Designing a nanobody against a thioredoxin domain-containing protein

The target is a thioredoxin domain-containing protein from Betaproteobacteria, and the sequence used may cover just one domain of it.

Target sequence: MSNRLMSNLLVACLCAEWCDTCRKYRPDFVALGQEFSQHRFVWIDIEDQGDLVIDIEIENFPTLLVAQGSRLLFAGTMLPHIGHLRRLLQTLDESAVPQVGELSPVELAAFHTLAAQLDRGKA

Starting nanobody (VHH): QVQLQESGGGLVQPGGSLRLSCAASGTISRNRFMGWYRQAPGKERELVASISSGGNAYYAESVEGRFTISRDNVKNTLYLQMNSLKPEDTAMYYCRDFGYGSWGQGTQVTVSS

Co-folded model of the target and the binder:
């Protein structure tokens, strides 16, 4: 029976330290990264790393990006309960339809740029 | 780069009100979270309030219920309505653009009897 779980995904969370929701979410995000060690989990603070997100309109926290290389699989705000992200990662496969359909072409391009920058900056 | 100019500070008595403005010009980022910070003498700069481009606002506990952050995206102007002012609100108030990390030069608010 084949394993449907993908590997080598980029999982980035865009958040702010002054946001209580973000402070509560971060430990769960880190722990989930240990659970899914086949993926690269990246925490981005919108103040400290503002240059990475300068073109992304962030309305609420957390804002998630899930990508495989250049292919966006998810981009947007997610409810701040780690089970939603866990479920997403458990259900993604090679045939999954990207969950980005509400974003404009400009917003999509900004997330593509971020994914590319994070891929180049793996260290 | 974005340029930020604060205005509206002044001297008021306890219980009074002030409205701060921050005009943004130059290159404005799509990450349009902006905020107000304050710094009292000898203290670290602290976040007072922040707001997304769509109007989702966040407040420090010490000002919640008394201060209101708002923005006019057409004029690229950020506002802070400060009501029920207390002596502990005395500080230099700074506007910040989170995308570029830019700061304004500040506007002084002094609350004294």
């Amino acid at each position: 029976m084949s394993n449907r779980l993908m590997s080598n995904l980029l999982v980035a969370c865009l958040c702010a330290e002054w946001c209580d929701t973000c402070r509560k979410y971060r430990p769960d995000f880190v722990a989930l990264g240990q659970e899914f060690s086949q993926h690269r989990f990246v925490w981005i603070d919108i103040e400290d790393q503002g240059d990475l997100v300068i073109d992304i309109e962030i309305e609420n926290f957390p804002t998630l990006l899930v990508a495989q290389g250049s292919r966006l699989l998810f981009a947007g705000t997610m409810l701040p309960h780690i089970g939603h992200l866990r479920r997403l990662l458990q259900t993604l496969d090679e045939s999954a339809v990207p969950q980005v359909g509400e974003l404009s072409p400009v917003e999509l391009a900004a997330f593509h740029t971020l994914a590319a920058q994070l891929d180049r900056g793996k260290a | 780069q974005v340029q930020l100019q604060e205005s509206g500070g002044g001297l008021v008595q306890p219980g009074g009100s002030l409205r701060l403005s921050c005009a943004a010009s130059g290159t404005i980022s799509r990450n349009r979270f902006m905020g107000w910070y304050r710094q009292a003498p000898g203290k670290e700069r602290e976040l007072v309030a922040s707001i997304s481009s769509g109007g989702n606002a966040y407040y420090a506990e010490s000002v919640e219920g008394r201060f209101t952050i708002s923005r006019d995206n057409v004029k690229n102007t950020l506002y802070l309505q400060m009501n029920s002012l207390k002596p502990e609100d005395t500080a230099m108030y700074y506007c910040r653009d989170f995308g570029y990390g830019s700061w304004g030069q500040g506007t002084q608010v002094t609350v004294s009897s």

The site on the target is mostly loop, taking in W18, I46, E47, I54 and the stretch E57, I58, E59, N60 and F61, with G50 and D51 in helix. Numbering runs sequentially along each chain and follows no antibody scheme. All structures and binding changes here are computed, reflecting how a model judges each predicted interface, and none is measured.

Every swap is in the binder. Each mutant is made from the best design so far, called the reference, and compared with it. The starting nanobody is the first reference.

1. Problem: What happens with M34K, S52N, F98H and Y100H? Solution: The mutant is predicted to bind far worse, and the model cannot place it reliably. In the reference, S52 hydrogen-bonds to the target's E59, F98 rests on the target's W18 and E47, and Y100 on its I54. The histidines may supply too little hydrophobic surface. M34 normally points into a nanobody's core, where lysine could disturb the fold.

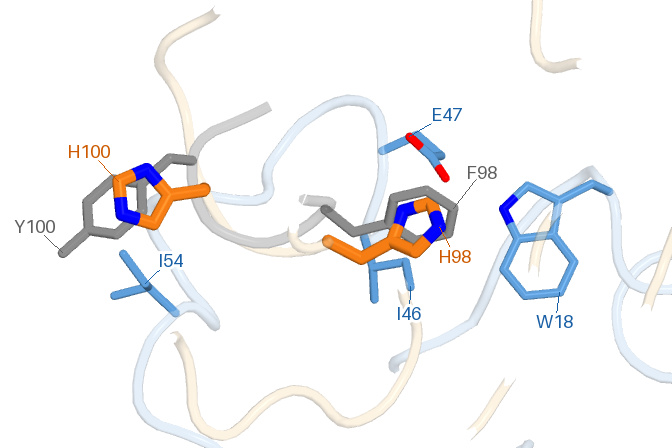
F98H and Y100H near the target's W18, I46, E47 and I54, with old side chains gray, new ones orange and target residues blue. These views use one predicted model apiece and draw its polar contacts as dashes; some don't hold up in repeat predictions, and the text doesn't count them.

2. Problem: How do S29W, F33L, G55V and R96S fare? Solution: They rank far lower, with no dependable pose. F33 in CDR1 had nestled among the target's W18, I46, I58 and F61, and R96 in CDR3 had formed a salt bridge with its E47. Leucine may underfill that hydrophobic patch and serine lacks the charge, though the other swaps could also contribute.

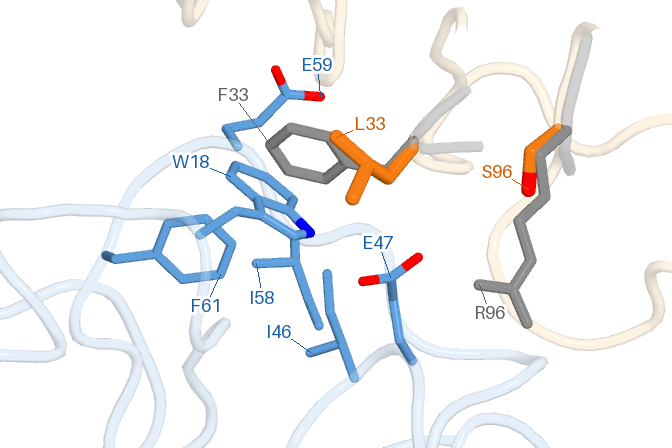
F33L and R96S, overlaid on the earlier pose, near the target's W18, E47, I58 and F61.

3. Problem: What do R30T and R96I do together? Solution: By the model, the mutant is much less likely to bind, and its position is uncertain. R30 had lain against the target's D55 and V106, and R96 had paired with its E47. Removing these positive charges plausibly hurts on so acidic a surface.

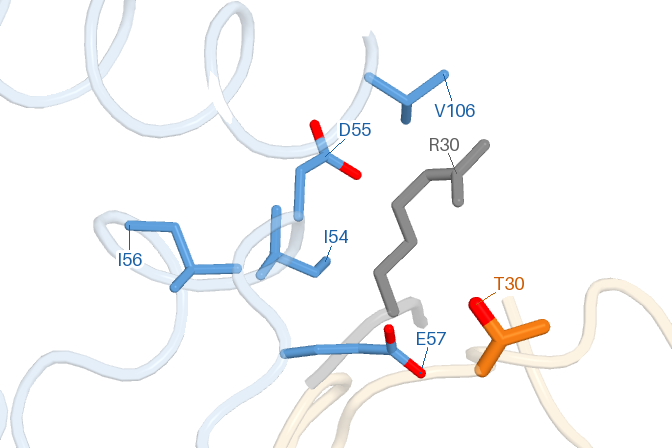
R30T, overlaid on the earlier pose, near the target's I54, D55 and V106.

4. Problem: What comes of S53K, G54A, Y58F and F98V? Solution: This mutant is predicted to bind better and becomes the reference. In CDR2, S53 had hydrogen-bonded to the target's E57 and E59; K53 forms a salt bridge with E57 and bonds to E59 through its backbone, as A54 also does. F58 keeps the target's W18 and F61 and adds its C19, while V98 trades the target's W18 for its I46. The new charge pair is a plausible benefit, but no swap is tested alone.

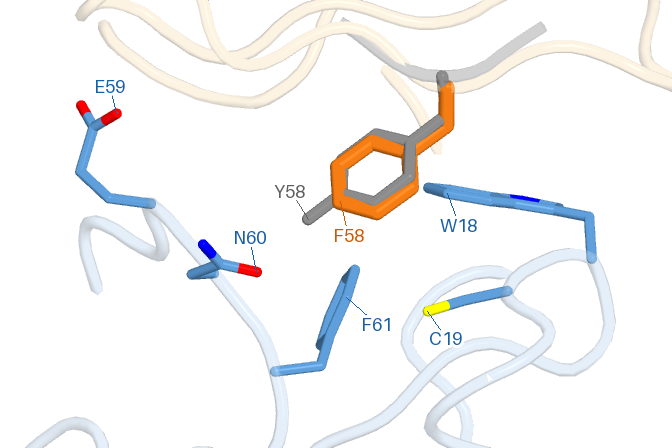
Y58F beside the target's W18, C19, N60 and F61.

5. Problem: What is the effect of R32L, F33D, A54Y and G99N? Solution: The set is predicted to be very harmful, leaving no trustworthy pose. Aspartate replaces the ring that had met the target's W18, I58, E59 and F61. A negative charge probably suits neither those hydrophobic residues nor the nearby glutamates.

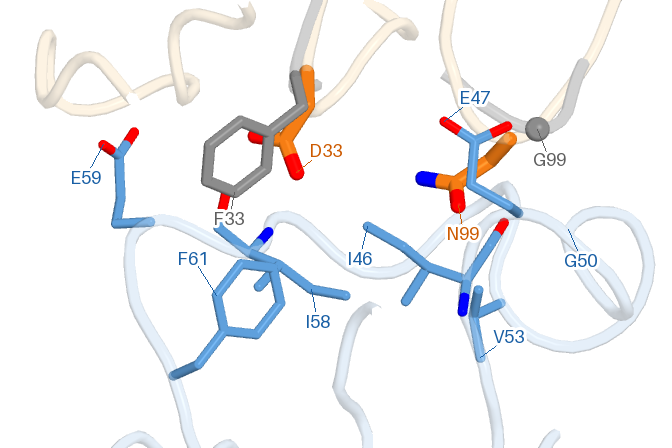
F33D and G99N, overlaid on the earlier pose, near the target's I46, E47, I58 and F61.

6. Problem: How does the binder respond to K53R, A54K and V98R? Solution: It ranks far lower. R53 keeps the salt bridge to the target's E57 but loses the backbone bond to its E59. K54 rests against that glutamate, and R98 hydrogen-bonds to the backbone of the target's I46, yet Y100 comes away from the target's I54. Extra positive charge apparently does not suffice, even on an acidic site.

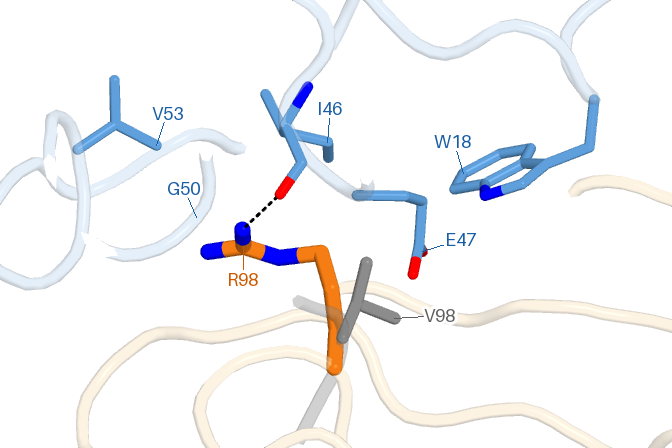
V98R near the target's W18, I46 and E47.

7. Problem: Where do R32W and G99D leave the design? Solution: It is predicted to bind much worse, and no pose is convincing. R32 had only grazed the target's I56, and G99 had skimmed its I46, E47, G50 and D51. Aspartate at 99 may both crowd this spot and repel its acids, although the bulky tryptophan could share the blame.

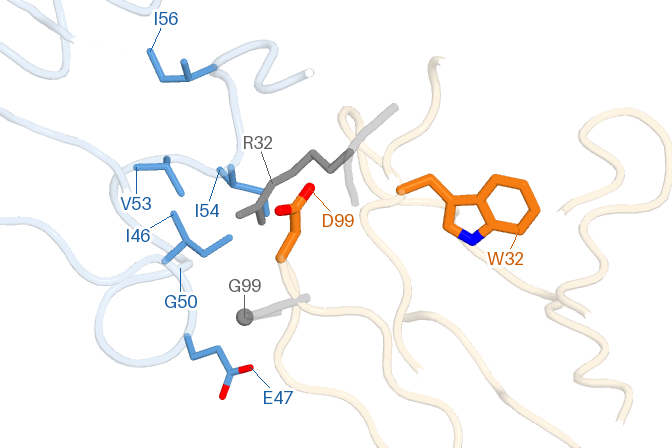
G99D and R32W near the target's I46, E47, I54 and I56.

8. Problem: What follows from R32K, K53S, F58Y and V98H? Solution: The combination is predicted to be strongly deleterious. The salt bridge to the target's E57 passes from K53 to K32. Y58 hydrogen-bonds to the target's N60 but leaves its F61, and H98 bonds to the target's W18 and E47. These polar contacts may fail to repay the lost hydrophobic packing, since burying polar groups means stripping away water.

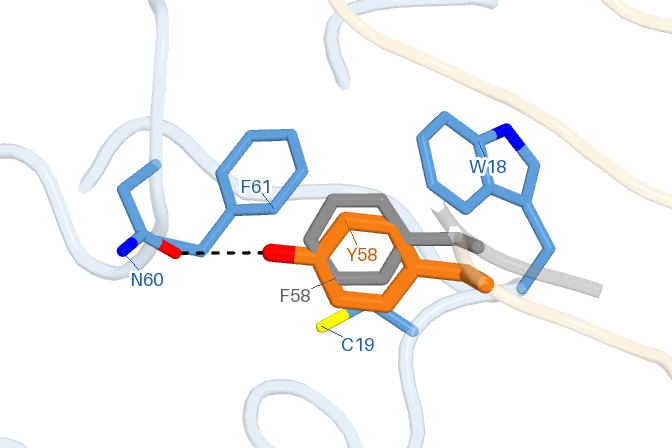
F58Y beside the target's W18, C19, N60 and F61.

9. Problem: How do F58W and V98N compare with the reference? Solution: They rank far below it, and the model finds no settled arrangement. F58 had fitted against the target's W18, C19 and F61, where tryptophan may be too large. Asparagine puts a polar group where valine had met the target's I46 and E47.

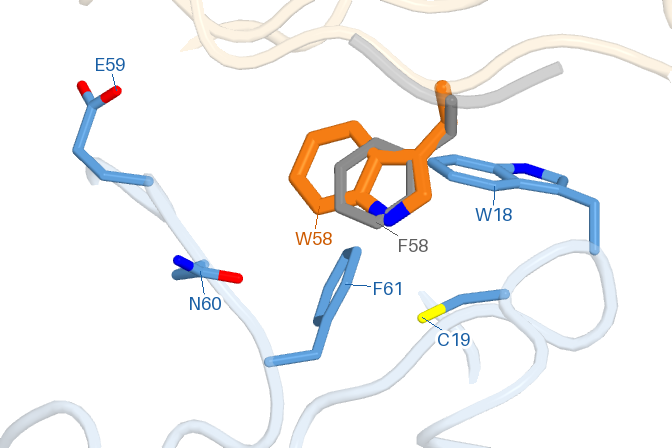
F58W beside the target's W18, C19 and F61.

10. Problem: What about S52D, F58V and V98T? Solution: The model makes binding much less likely and offers no firm pose. Aspartate replaces a hydrogen-bond partner of the target's E59 with a like charge. V58 probably falls short of the target's W18 and F61, and T98 makes the surface facing its I46 more polar.

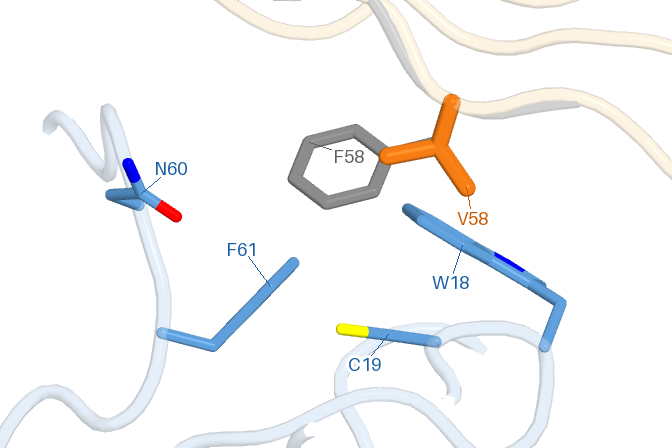
F58V, overlaid on the earlier pose, near the target's W18, C19 and F61.

11. Problem: What results from F33L, S50R, R96P and G99L? Solution: Predicted binding is far worse, and the placement is unreliable. The F33 ring is gone, and proline cannot keep the salt bridge to the target's E47. Arginine and leucine also add bulk where small residues had sat beside the target's W18 and E47, so several causes are possible.

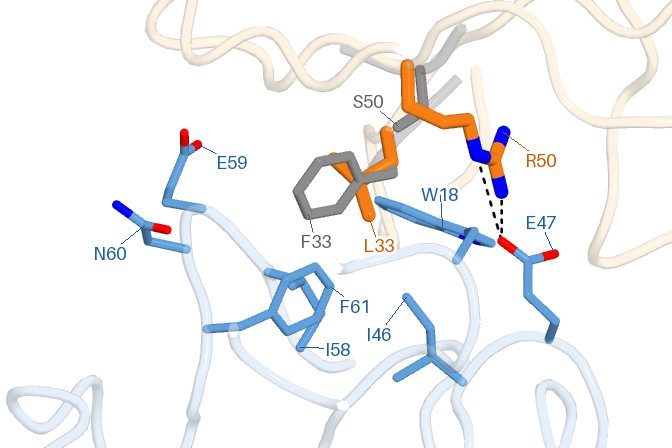
F33L and S50R near the target's W18, I46, I58 and F61.

12. Problem: How do the CDR1 swaps N31K and R32L turn out? Solution: They are predicted to be very harmful. N31 had brushed the target's E57, and R32 its I56. Now K31 has no lasting partner, while L32 leans on the target's I58. These contacts do not explain so large a drop.

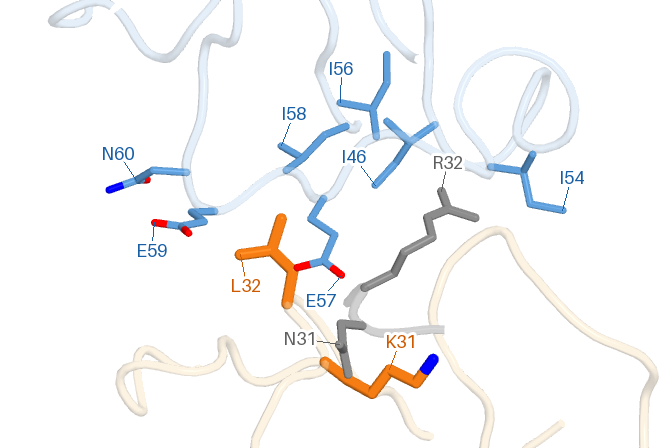
R32L and N31K near the target's I54, I56, E57 and I58.

13. Problem: What do S29T and S52T bring? Solution: The pair is predicted to be beneficial and is carried into a new reference. Position 29 has no regular target contact before or after. T52 keeps serine's hydrogen bond and packing with the target's E59. Elsewhere, the G99 backbone gains a bond to the target's E47, and F33 shifts from the target's E59 to its I46. Threonine's extra methyl group may steady the loops.

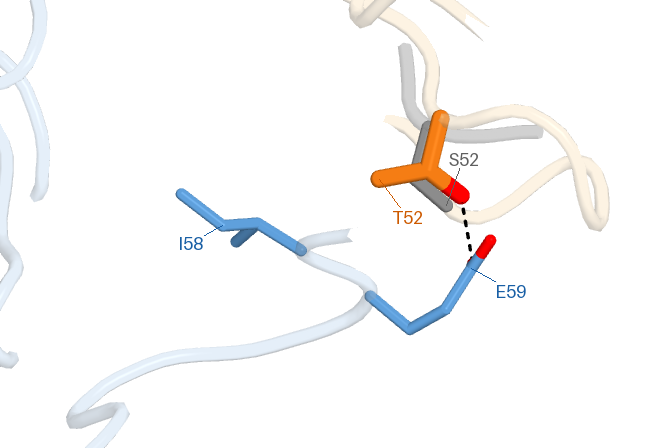
S52T beside the target's I58 and E59.

14. Problem: What happens with I28T, R32G and T52S? Solution: The mutant ranks far lower. Neither 28 nor 32 holds the target before or after, and S52 still bonds to the target's E59. T29 and R30 pick up the target's I54 and D55, but the G99 bond to its E47 disappears. Glycine at 32 may loosen CDR1, or the threonine at 52 may be missed.

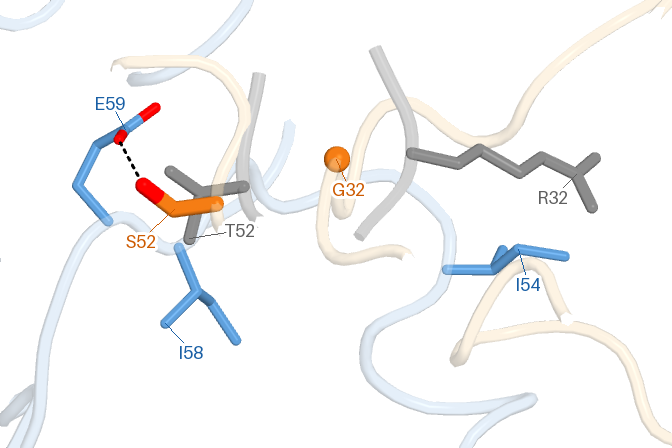
T52S and R32G near the target's I54, I58 and E59.

15. Problem: How does the design take F58Y and Y100H? Solution: It is predicted to bind far worse. Y58 keeps the target's W18 and F61 and hydrogen-bonds to its N60, while H100 keeps the target's I54 and bonds to the backbone of its G50. However, S50 leaves the target's W18, and both N56 to target E59 and G99 to target E47 lose a hydrogen bond. The new bonds may come at the expense of the surrounding fit.

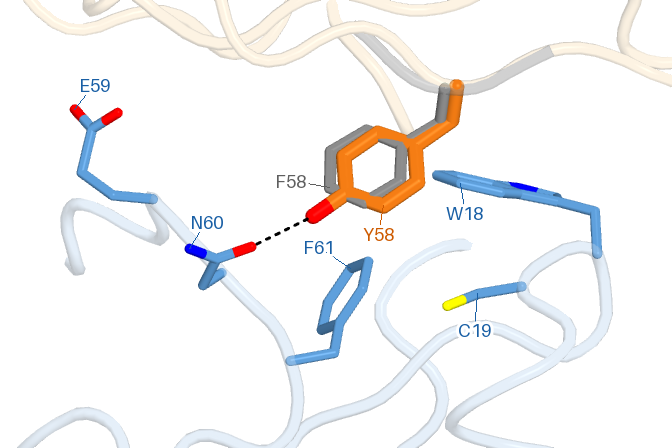
F58Y near the target's W18, E59, N60 and F61.

16. Problem: What is the effect of N31H, N56I and F58V? Solution: Binding becomes much less likely by the model, which cannot settle on a pose. N56 had hydrogen-bonded to the backbone and side chain of the target's E59, something an isoleucine side chain cannot do. Valine again removes the ring facing the target's W18 and F61.

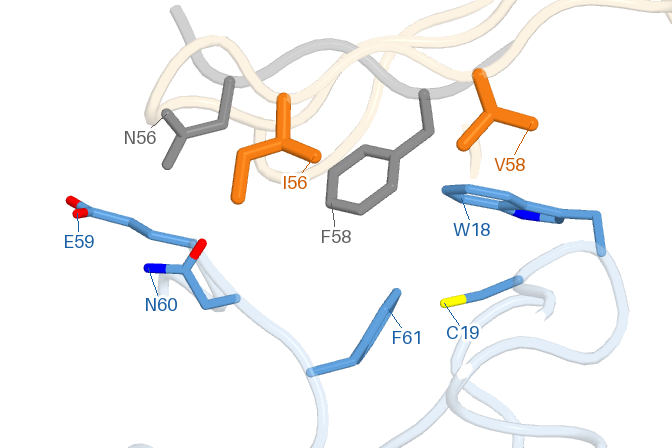
F58V and N56I near the target's W18, E59 and F61.

17. Problem: How do N31R, V98D and G99L rank? Solution: They rank far lower, without a credible pose. V98 had touched the target's I46 and E47, so aspartate there likely meets repulsion. Leucine may leave the backbone at 99 too little room to bond to the same glutamate.

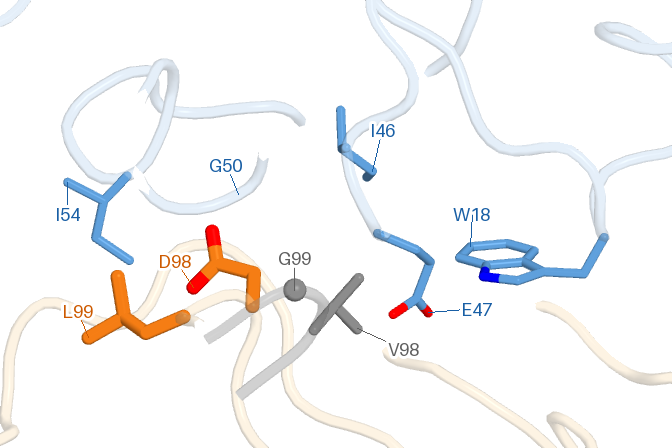
G99L and V98D, overlaid on the earlier pose, near the target's I46, E47 and G50.

18. Problem: What comes of F33N, N56S and G99A? Solution: Together they are predicted to be strongly deleterious, and the binder's position is in doubt. Asparagine probably cannot replace the F33 ring among the target's W18, I46, I58 and F61. Serine may not reach the target's E59 as N56 did, and even alanine might crowd its E47.

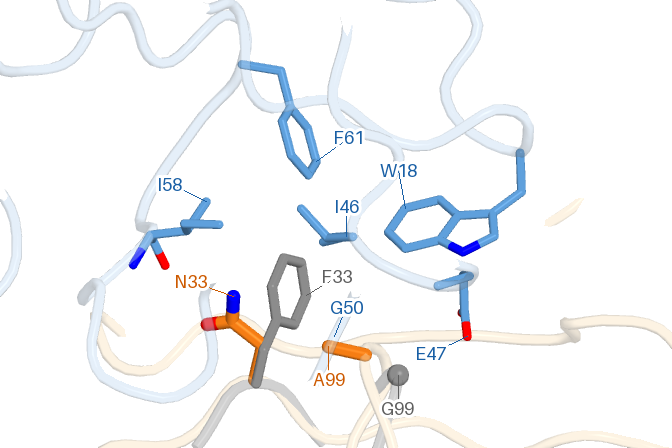
F33N and G99A, overlaid on the earlier pose, near the target's W18, I46, E47 and F61.

19. Problem: What do I28T, S50A and A57T do? Solution: They are predicted to be helpful, and the mutant becomes the reference. Positions 28 and 57 stay clear of the target, and A50 meets the target's W18 more lightly than serine did. K53 gains a backbone bond to the target's E59 and A54 settles against it, while V98 lets go of the target's E47. The benefit may come indirectly from a better-seated CDR2. I28T also appeared in mutant 14, so its own effect is unclear.

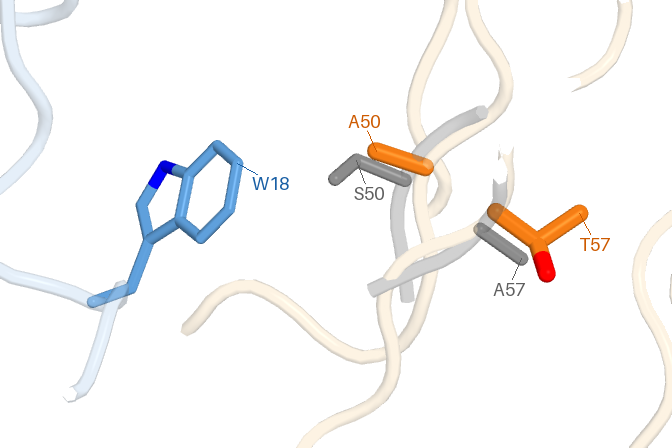
S50A and A57T, with the target's W18.

Mutant 19 is the best design overall. It has a confidently predicted interface and ranks far higher than the start, carrying I28T, S29T, S50A, S52T, S53K, G54A, A57T, Y58F and F98V.

Final sequence: QVQLQESGGGLVQPGGSLRLSCAASGTTTRNRFMGWYRQAPGKERELVAAITKAGNTFYAESVEGRFTISRDNVKNTLYLQMNSLKPEDTAMYYCRDVGYGSWGQGTQVTVSS

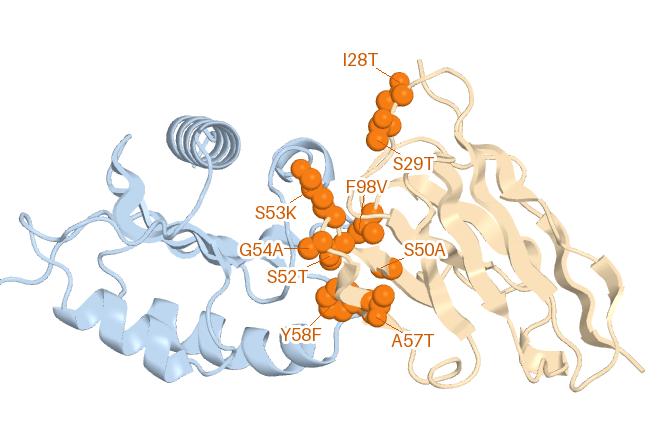
The whole final complex, with the target pale blue, the binder pale orange and side chains that differ from the start as orange spheres.

Because swaps always came in groups, preferences at single positions are inferences. The predictions favor a hydrophobic center: the binder's F33 against the target's W18, I46, I58 and F61, its F58 against the target's W18 and F61, its V98 on the target's I46, and its Y100 on the target's I54. The binder's framework L47 adds further cover for the target's W18.

Around that center, the predictions favor a well-placed partner for each glutamate. The target's E47 takes a salt bridge from the binder's R96 and hydrogen bonds from its Y37 and G99 backbone. The target's E57 pairs with the binder's K53. The target's E59 is held by the binder's T52 and N56 and the backbone at 53 and 54. The predictions also favor keeping R32, which ends up hydrogen-bonded to the backbone of the target's I54.

What they disfavor is losing the rings at binder positions 33 and 58, replacing R96, or adding a side chain at 99. They also weigh against placing acids near the target's glutamates, adding positive charge indiscriminately, and trading hydrophobic fit for extra hydrogen bonds.